The target is a ferroxidase from the green algae (Chlorophyta), or possibly one domain of it. The site spans strand residues and the loops beside them, mixing aromatic and nonpolar side chains with charged ones.

Target sequence: MESVSEKMEAYVEENDVEGGDVEYSQGVLTVRLGPKGTFVVNKQTPNRQIWLSSPVSGPFRFDFASGRWVYHRDGRDLVRQLEEEVGGLVGAPLRLD

The binder is an antibody Fv, which starts as: VH: QVQLQQSGAELVKPGASVKLSCKASGYTFTTRSMQWVKQRPGQGLEWIGEIVTRLLSTNYNQKFKGKATLTVDTSSSTAYMQLSSLTSEDSAVYYCANLAQDYGYWGQGTTLTVSS VL: DVVMTQTPLSLPVSLGDQASISCRSSQSSLLAQGLVTYHWYLQKPGQSPKLLIYKLSNRASGVPDRFSGSGSGTDFTLKISRVEAEDLGVYFCSQDDFTTITFGGGTKLEIK

Predicted structure:
Amino acid sequence: MESVSEKMEAYVEENDVEGGDVEYSQGVLTVRLGPKGTFVVNKQTPNRQIWLSSPVSGPFRFDFASGRWVYHRDGRDLVRQLEEEVGGLVGAPLRLD
Amino acid sequence: QVQLQQSGAELVKPGASVKLSCKASGYTFTTRSMQWVKQRPGQGLEWIGEIVTRLLSTNYNQKFKGKATLTVDTSSSTAYMQLSSLTSEDSAVYYCANLAQDYGYWGQGTTLTVSS
Amino acid sequence: DVVMTQTPLSLPVSLGDQASISCRSSQSSLLAQGLVTYHWYLQKPGQSPKLLIYKLSNRASGVPDRFSGSGSGTDFTLKISRVEAEDLGVYFCSQDDFTTITFGGGTKLEIK
Repeated sequence: MESVSEKMEAYVEENDVEGGDVEYSQGVLTVRLGPKGTFVVNKQTPNRQIWLSSPVSGPFRFDFASGRWVYHRDGRDLVRQLEEEVGGLVGAPLRLD
Repeated sequence: QVQLQQSGAELVKPGASVKLSCKASGYTFTTRSMQWVKQRPGQGLEWIGEIVTRLLSTNYNQKFKGKATLTVDTSSSTAYMQLSSLTSEDSAVYYCANLAQDYGYWGQGTTLTVSS
Repeated sequence: DVVMTQTPLSLPVSLGDQASISCRSSQSSLLAQGLVTYHWYLQKPGQSPKLLIYKLSNRASGVPDRFSGSGSGTDFTLKISRVEAEDLGVYFCSQDDFTTITFGGGTKLEIK
């Protein structure tokens, strides 16, 4: 989460995203992309889950499996989904790992 | 093209057990959970539970704990549901399904009739 | 336990009519509104259920635009702007909390 926050902050700054702001506090990462929307990534430590609220794809819950955060019903990876959706909204490649 | 091919109709006596199968093709079996759903004639859908094929962990509807047991054989891409201590209340069509947040694939259903 | 209350149970229509089906989740927490997803399924006679609308308002692949979904809080609605014969069957709403799926009781759309 902290590494994702640092990379996301650098990305938003490097691309001069209008209304862009990245905040990480108490296990909650908030990525504001101005009029393009806001992502919220919330760590749920008691459940060993991360909850995503995406302006693109809506809510998801990811479980920790084999060193990755994965949605159990379709196998999607949290990091890949963030890269695809944020990169798509901004129009520039995003790497988080 | 995802396909979930279920086993054929079953006619069984009260008190017996039955094991229903669901063979998956068209995707990597361990990337999706398998859910099971009951539908009695003229009634709605009841979610029985799911098995997370990668982890072999299960989530059951409390109503079906002790009634249903979900397993998989990953080498044959097949999911199973065993129903025990059968009664006439277990007579229904049973579906396997992949139910995600933006798609849903259903098997054709297996009719189970419990009759003396 | 979550209960999904669907109304009406039976909806007789003439072809070409507008139809509206309602669903309510017993889970009224504001936290639940951002933590669950709602879906609609159609089961045509003799067929397996098929996904119709996902996440309140998104049409599944191949679903005509005469189907629309909306809602807020724990109340949501499926509308059919002009009913066709192929739309007849039983409609089910569902709630998915990423662990448990709960279905509504169903609404049979039929010719009056």

Binder residues carry the prefix H: (heavy chain) or L: (light chain), and target residues have none. Numbering runs sequentially along each chain, not by an antibody scheme. Every structure and outcome here is a computer prediction, not a measurement. Each step is made on, and compared with, the current lead, which at first is the starting design.

Step 1 combines H:S33R and H:D102T. H:S33, in CDR-H1, only grazes H72 and R73, while H:D102, in CDR-H3, forms a salt bridge with R76 and lies near the like-charged D74. Predicted affinity falls, and the pair is dropped. The variant has no reliable pose. Losing the salt bridge could be costly, as could placing an arginine beside R73.

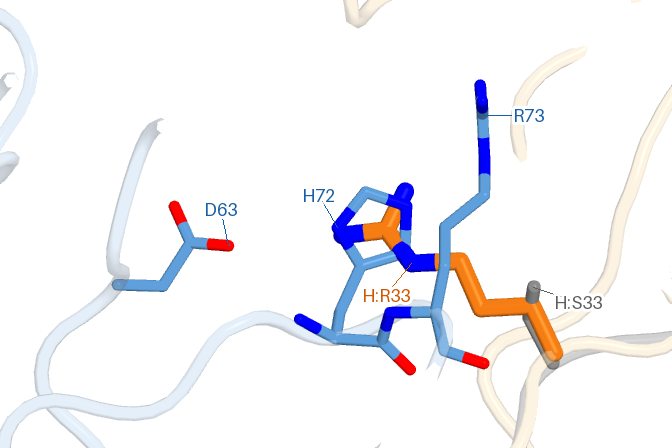
H:S33R, overlaid on the earlier pose, near D63, H72 and R73, with the old side chain gray, the new one orange and target residues blue. These views use one predicted model apiece and draw its polar contacts as dashes; a bond that most other predictions lack is treated as absent in the text.

Step 2 is L:D96L, replacing a CDR-L3 aspartate that forms a salt bridge with R73. This is a predicted gain, and the variant becomes the current lead. The leucine lies against P59 and R73, and the pose shifts. H:R54 now reaches V70, H:L55 reaches D63, and H:Q101 hydrogen-bonds to the S57 backbone, while L:L35 loses W51 and R61, and L:K55 loses its bond to S57. A proline ring and an arginine stem both offer nonpolar surface, which may suit leucine, though the shift could matter as much.

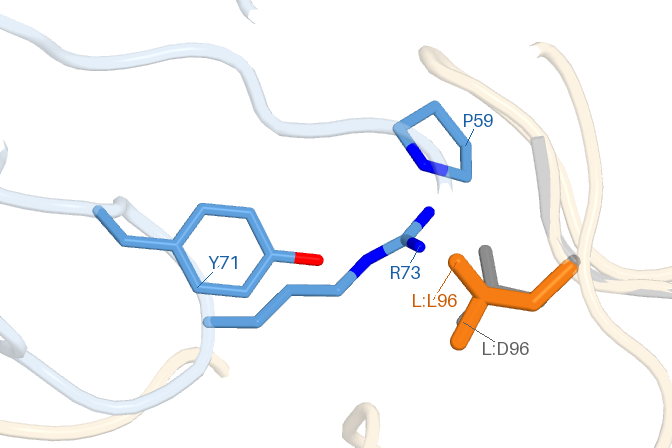
L:D96L with P59, Y71 and R73, the old binder overlaid on the new pose.

Step 3 pairs H:R32Y with H:A100S. In this pose H:R32 only brushes H72 and R73, and H:A100 rests against D74. The variant is expected to be a stronger binder, so both swaps are kept. The tyrosine lies against D74, and the serine keeps alanine's contact while adding a hydrogen bond to it. Better engagement of D74 plausibly outweighs a few contacts lost elsewhere, but neither swap can be credited alone.

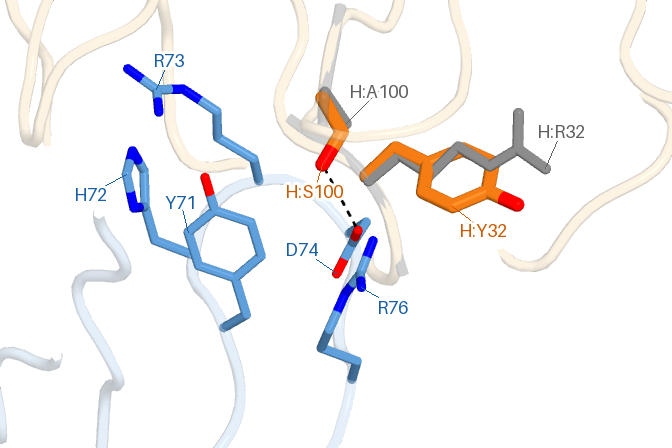
H:A100S and H:R32Y with Y71, H72, R73, D74 and R76.

Step 4, H:S100I, replaces the serine that touches and hydrogen-bonds to D74. Predicted affinity falls sharply, and serine stays. No dependable pose emerges. Isoleucine cannot make that bond, but neither could the earlier alanine, so its branched bulk is probably part of the problem.

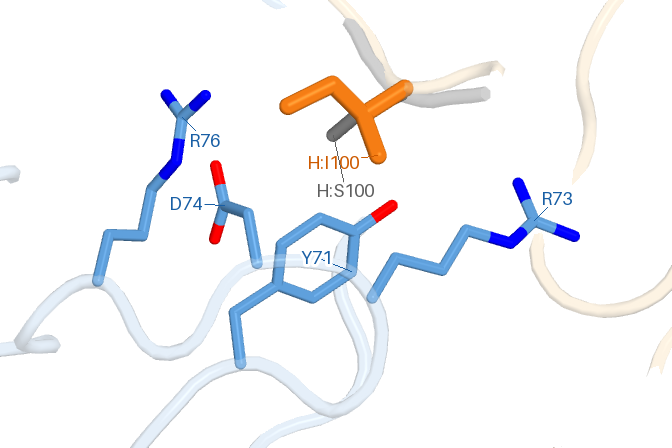
H:S100I with Y71, R73, D74 and R76.

Step 5 makes H:Y103I and L:L35N. The tyrosine touches D74 and hydrogen-bonds to the R73 backbone, while the CDR-L1 leucine barely reaches S53 and P59. The result is a large predicted gain, and both swaps enter the current lead. Isoleucine keeps the D74 contact without the backbone bond, and asparagine hydrogen-bonds to S53. A polar partner may suit that serine better than a loosely placed leucine, although the heavy-chain swap could contribute just as much.

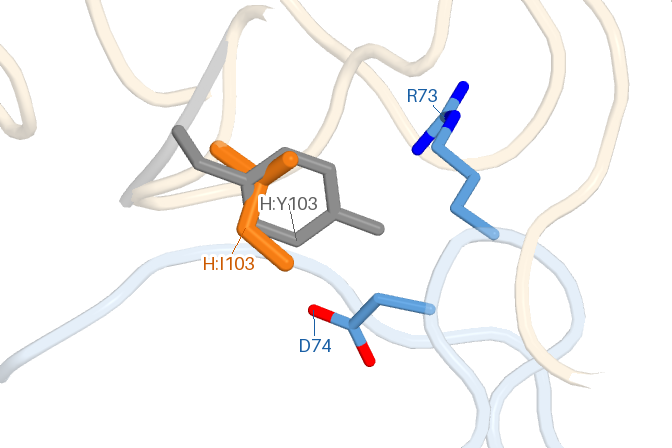
H:Y103I with R73 and D74.

Step 6 introduces L:L96K and L:F98E. The leucine sits against P59 and R73, and its CDR-L3 neighbor L:F98 covers W51, L52, P59 and F60. Together the swaps are predicted to be very harmful, and they are discarded. No pose can be trusted. Two charges replace side chains that cover largely nonpolar surface, and the lysine may also be repelled by R73.

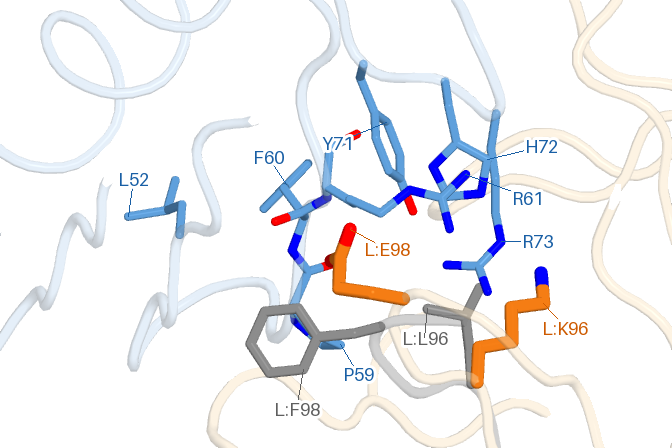
L:F98E and L:L96K, overlaid on the earlier pose, with L52, P59, F60, R61, Y71, H72 and R73.

Step 7 tries H:Y32G and L:F98H, changing the ring against D74 and the ring on the W51 to F60 patch. This variant is expected to be a much weaker binder and is set aside. Its placement is uncertain. Glycine removes a side chain and may loosen CDR-H1, while histidine is smaller and more polar than phenylalanine. Either could be responsible.

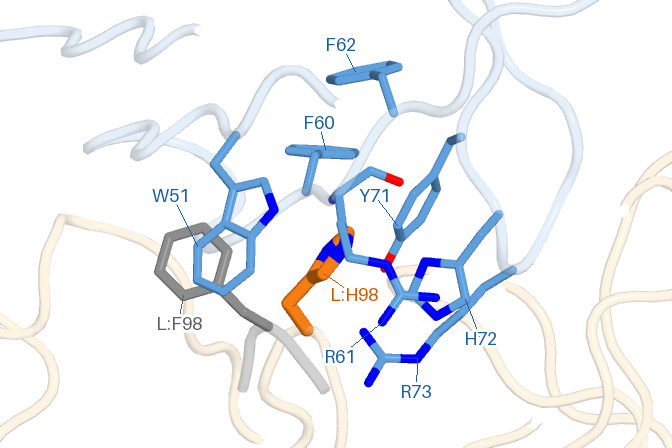
L:F98H, overlaid on the earlier pose, with W51, F60, R61, F62, Y71, H72 and R73.

Step 8 joins H:Y32F, at the D74 contact, with L:L96P, at the contact with P59 and R73. There is a predicted loss, so the current lead stands. Phenylalanine still lies against D74, but proline hardly reaches leucine's partners. H:T31 loses its backbone bond to G75 and H:Q101 loses S57, although H:E50 and L:I101 gain contacts with R73. Poorer packing at L:96 is a likely cause, but the missing tyrosine hydroxyl cannot be ruled out.

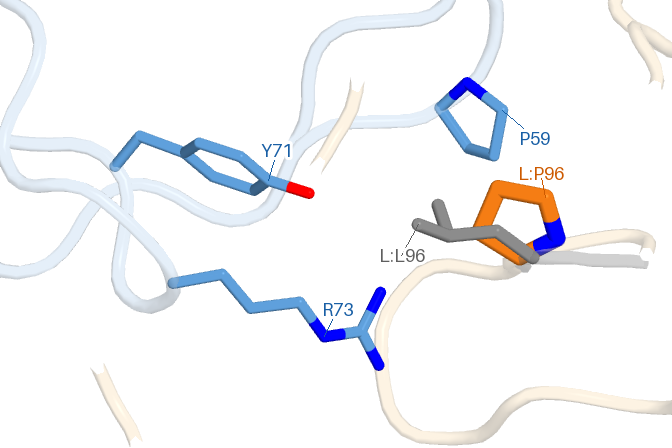
L:L96P with P59, Y71 and R73.

Step 9 again uses H:Y32F beside D74, now with H:D102G at the salt bridge to R76. The pair is expected to hurt badly and is not kept. The ring still meets D74, but glycine makes no lasting contact, and neighboring H:Q101 loses contacts with S57 and Y71. The aspartate may both pair with R76 and help hold CDR-H3 in shape, though this step does not isolate it.

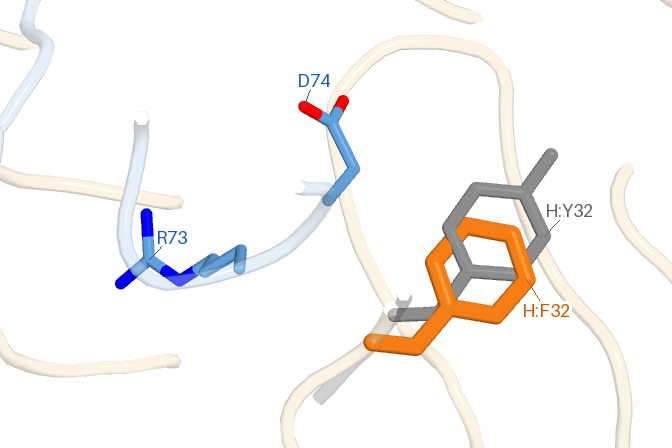
H:Y32F with R73 and D74.

Step 10 is H:N59R, at a CDR-H2 asparagine that hydrogen-bonds to R61. The swap is predicted to be harmful, and asparagine is retained. The new arginine puts a positive charge close to R61. That repulsion probably outweighs the contacts gained, which include salt bridges from H:E50 to R61 and from H:R54 to D63.

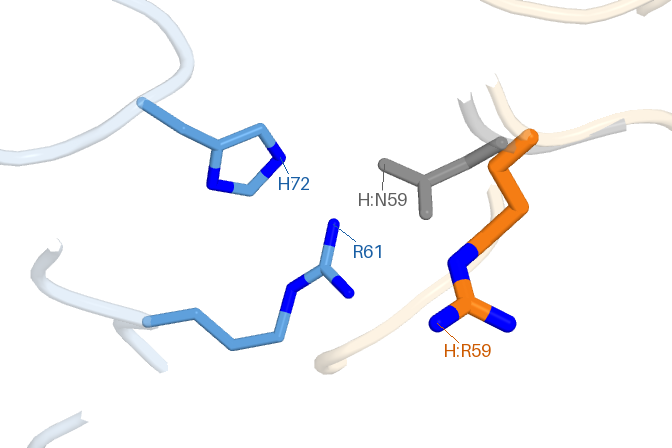
H:N59R with R61 and H72.

Step 11 combines L:G34F and L:F98R. The CDR-L1 glycine skims L52 to P55, G58 and P59, and L:F98 covers the nonpolar patch. A large predicted loss follows, and neither swap is kept. The new phenylalanine touches S53. The arginine lies along W51, P59 and F60 and hydrogen-bonds to S53 and the F60 backbone. Meanwhile L:N35 loses S53 and H:Q101 loses S57. The new bonds may not repay the cost of burying a charge, or the ring at L:34 may crowd its neighbors.

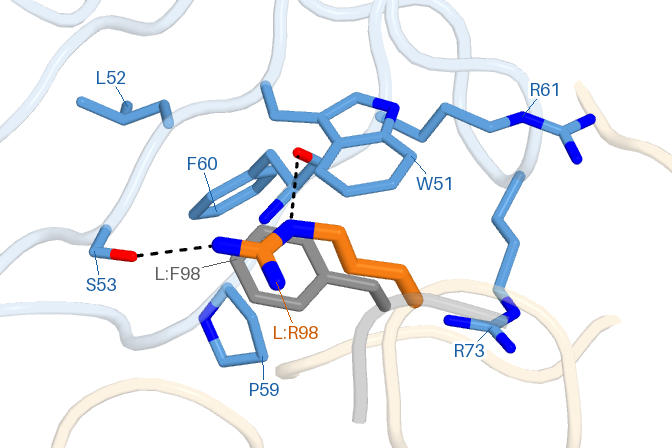
L:F98R with W51, L52, S53, P59, F60, R61 and R73.

Step 12 makes H:D102E and L:D97S. The first aspartate pairs with R76, and the second bonds to R73 through the backbone. Predicted affinity is about unchanged, and the current lead stays. Both interactions survive, as does the like charge near D74, and H:E50 gains a salt bridge with R73. This suggests that H:102 accepts either acid and that the backbone bond at L:97 does not need aspartate.

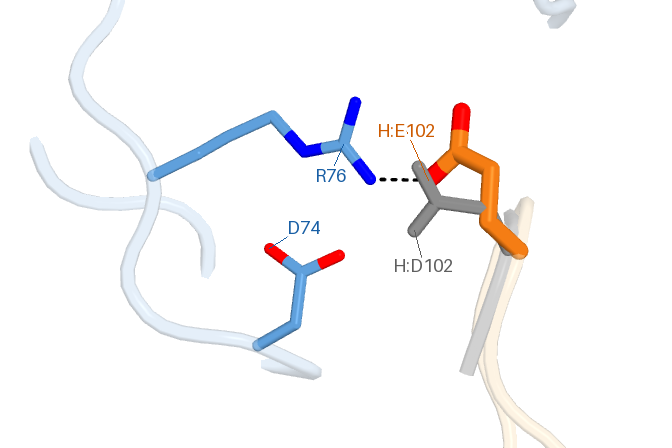
H:D102E with D74 and R76.

Step 13 pairs H:S33Y with L:F98K. H:S33 now shares a backbone-to-backbone hydrogen bond with R73, and L:F98 covers W51, L52, P59 and F60. Predicted affinity falls steeply, so the pair is rejected. The variant has no convincing pose. Tyrosine may be too large where the backbones meet, and lysine brings charge to the nonpolar patch.

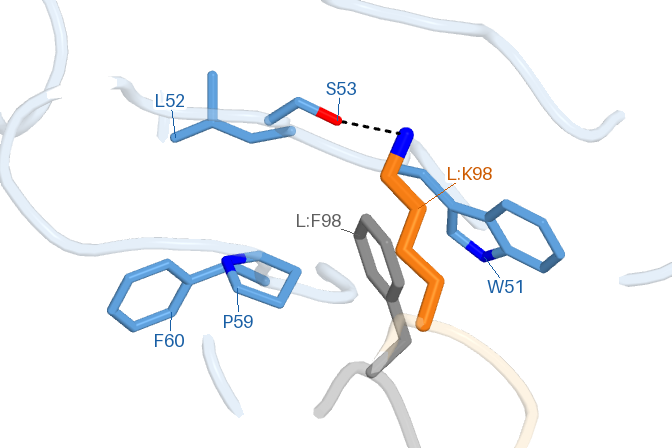
L:F98K with W51, L52, S53, P59 and F60.

Step 14, H:N59G, removes the side chain that hydrogen-bonds to R61. It is predicted to be harmless but no improvement, so it is not adopted. Glycine has no stable contact with the target. The hydrogen bond therefore seems dispensable, and the loss with arginine probably came from its charge or bulk.

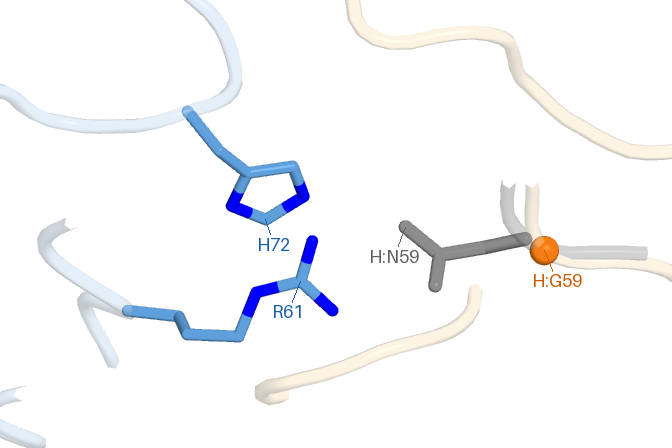
H:N59G with R61 and H72.

Step 15 is H:V52L, at a CDR-H2 valine lying against H72. The variant is expected to be a weaker binder, and valine stays. Leucine still touches H72. L:T100 loses its backbone bond to R73, while H:E50 and L:I101 gain contacts with R73 and L:F98 with R61. The longer side chain may nudge the fit, but the contacts do not clearly explain the loss.

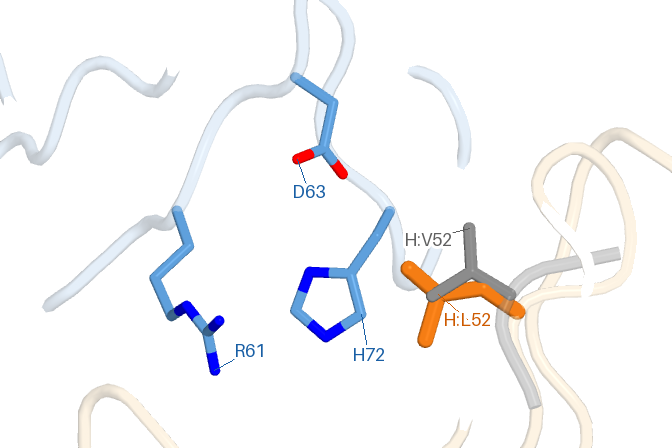
H:V52L with R61, D63 and H72.

The best design overall comes from step 5 and carries H:R32Y, H:A100S, H:Y103I, L:L35N and L:D96L. It is expected to be a much stronger binder than the start, and its interface is modelled with confidence.

Final sequence: VH: QVQLQQSGAELVKPGASVKLSCKASGYTFTTYSMQWVKQRPGQGLEWIGEIVTRLLSTNYNQKFKGKATLTVDTSSSTAYMQLSSLTSEDSAVYYCANLSQDIGYWGQGTTLTVSS VL: DVVMTQTPLSLPVSLGDQASISCRSSQSSLLAQGNVTYHWYLQKPGQSPKLLIYKLSNRASGVPDRFSGSGSGTDFTLKISRVEAEDLGVYFCSQLDFTTITFGGGTKLEIK

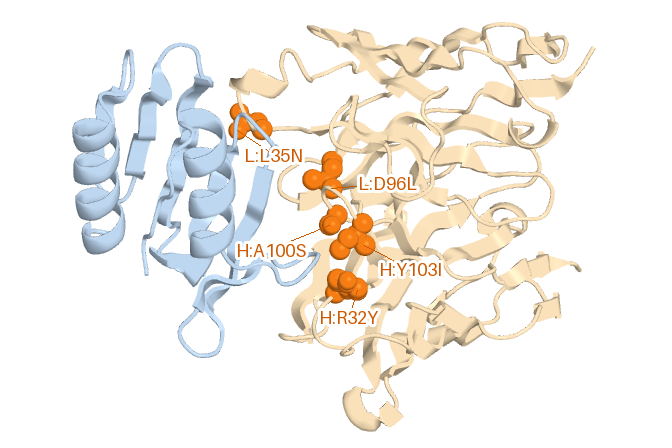
The whole final complex, with the target pale blue, the binder pale orange and side chains that differ from the start as orange spheres.

For this target, the predictions favor nonpolar cover on one side of the site and closely fitted polar contacts on the other. Phenylalanine at L:98 covers W51, L52, P59 and F60, with leucine at L:96 against P59 and R73 and asparagine at L:35 bonding to S53. Every variant replacing L:F98 with a polar or charged residue brings a large predicted loss, though each also carries a second swap.

Around D74, the favored set is tyrosine at H:32, a small hydrogen-bonding serine at H:100 and isoleucine at H:103, with an acid at H:102 for R76. H:Q101, never varied, links S57, P59, F60 and Y71, while H:T31 and H:S33 make backbone bonds to G75 and R73. H:59 and L:97 appear to tolerate a smaller residue. The predictions argue against extra bulk at H:100 and H:52 and against arginine beside R61. Less directly, they disfavor large residues at H:33 and L:34, and lysine or proline at L:96.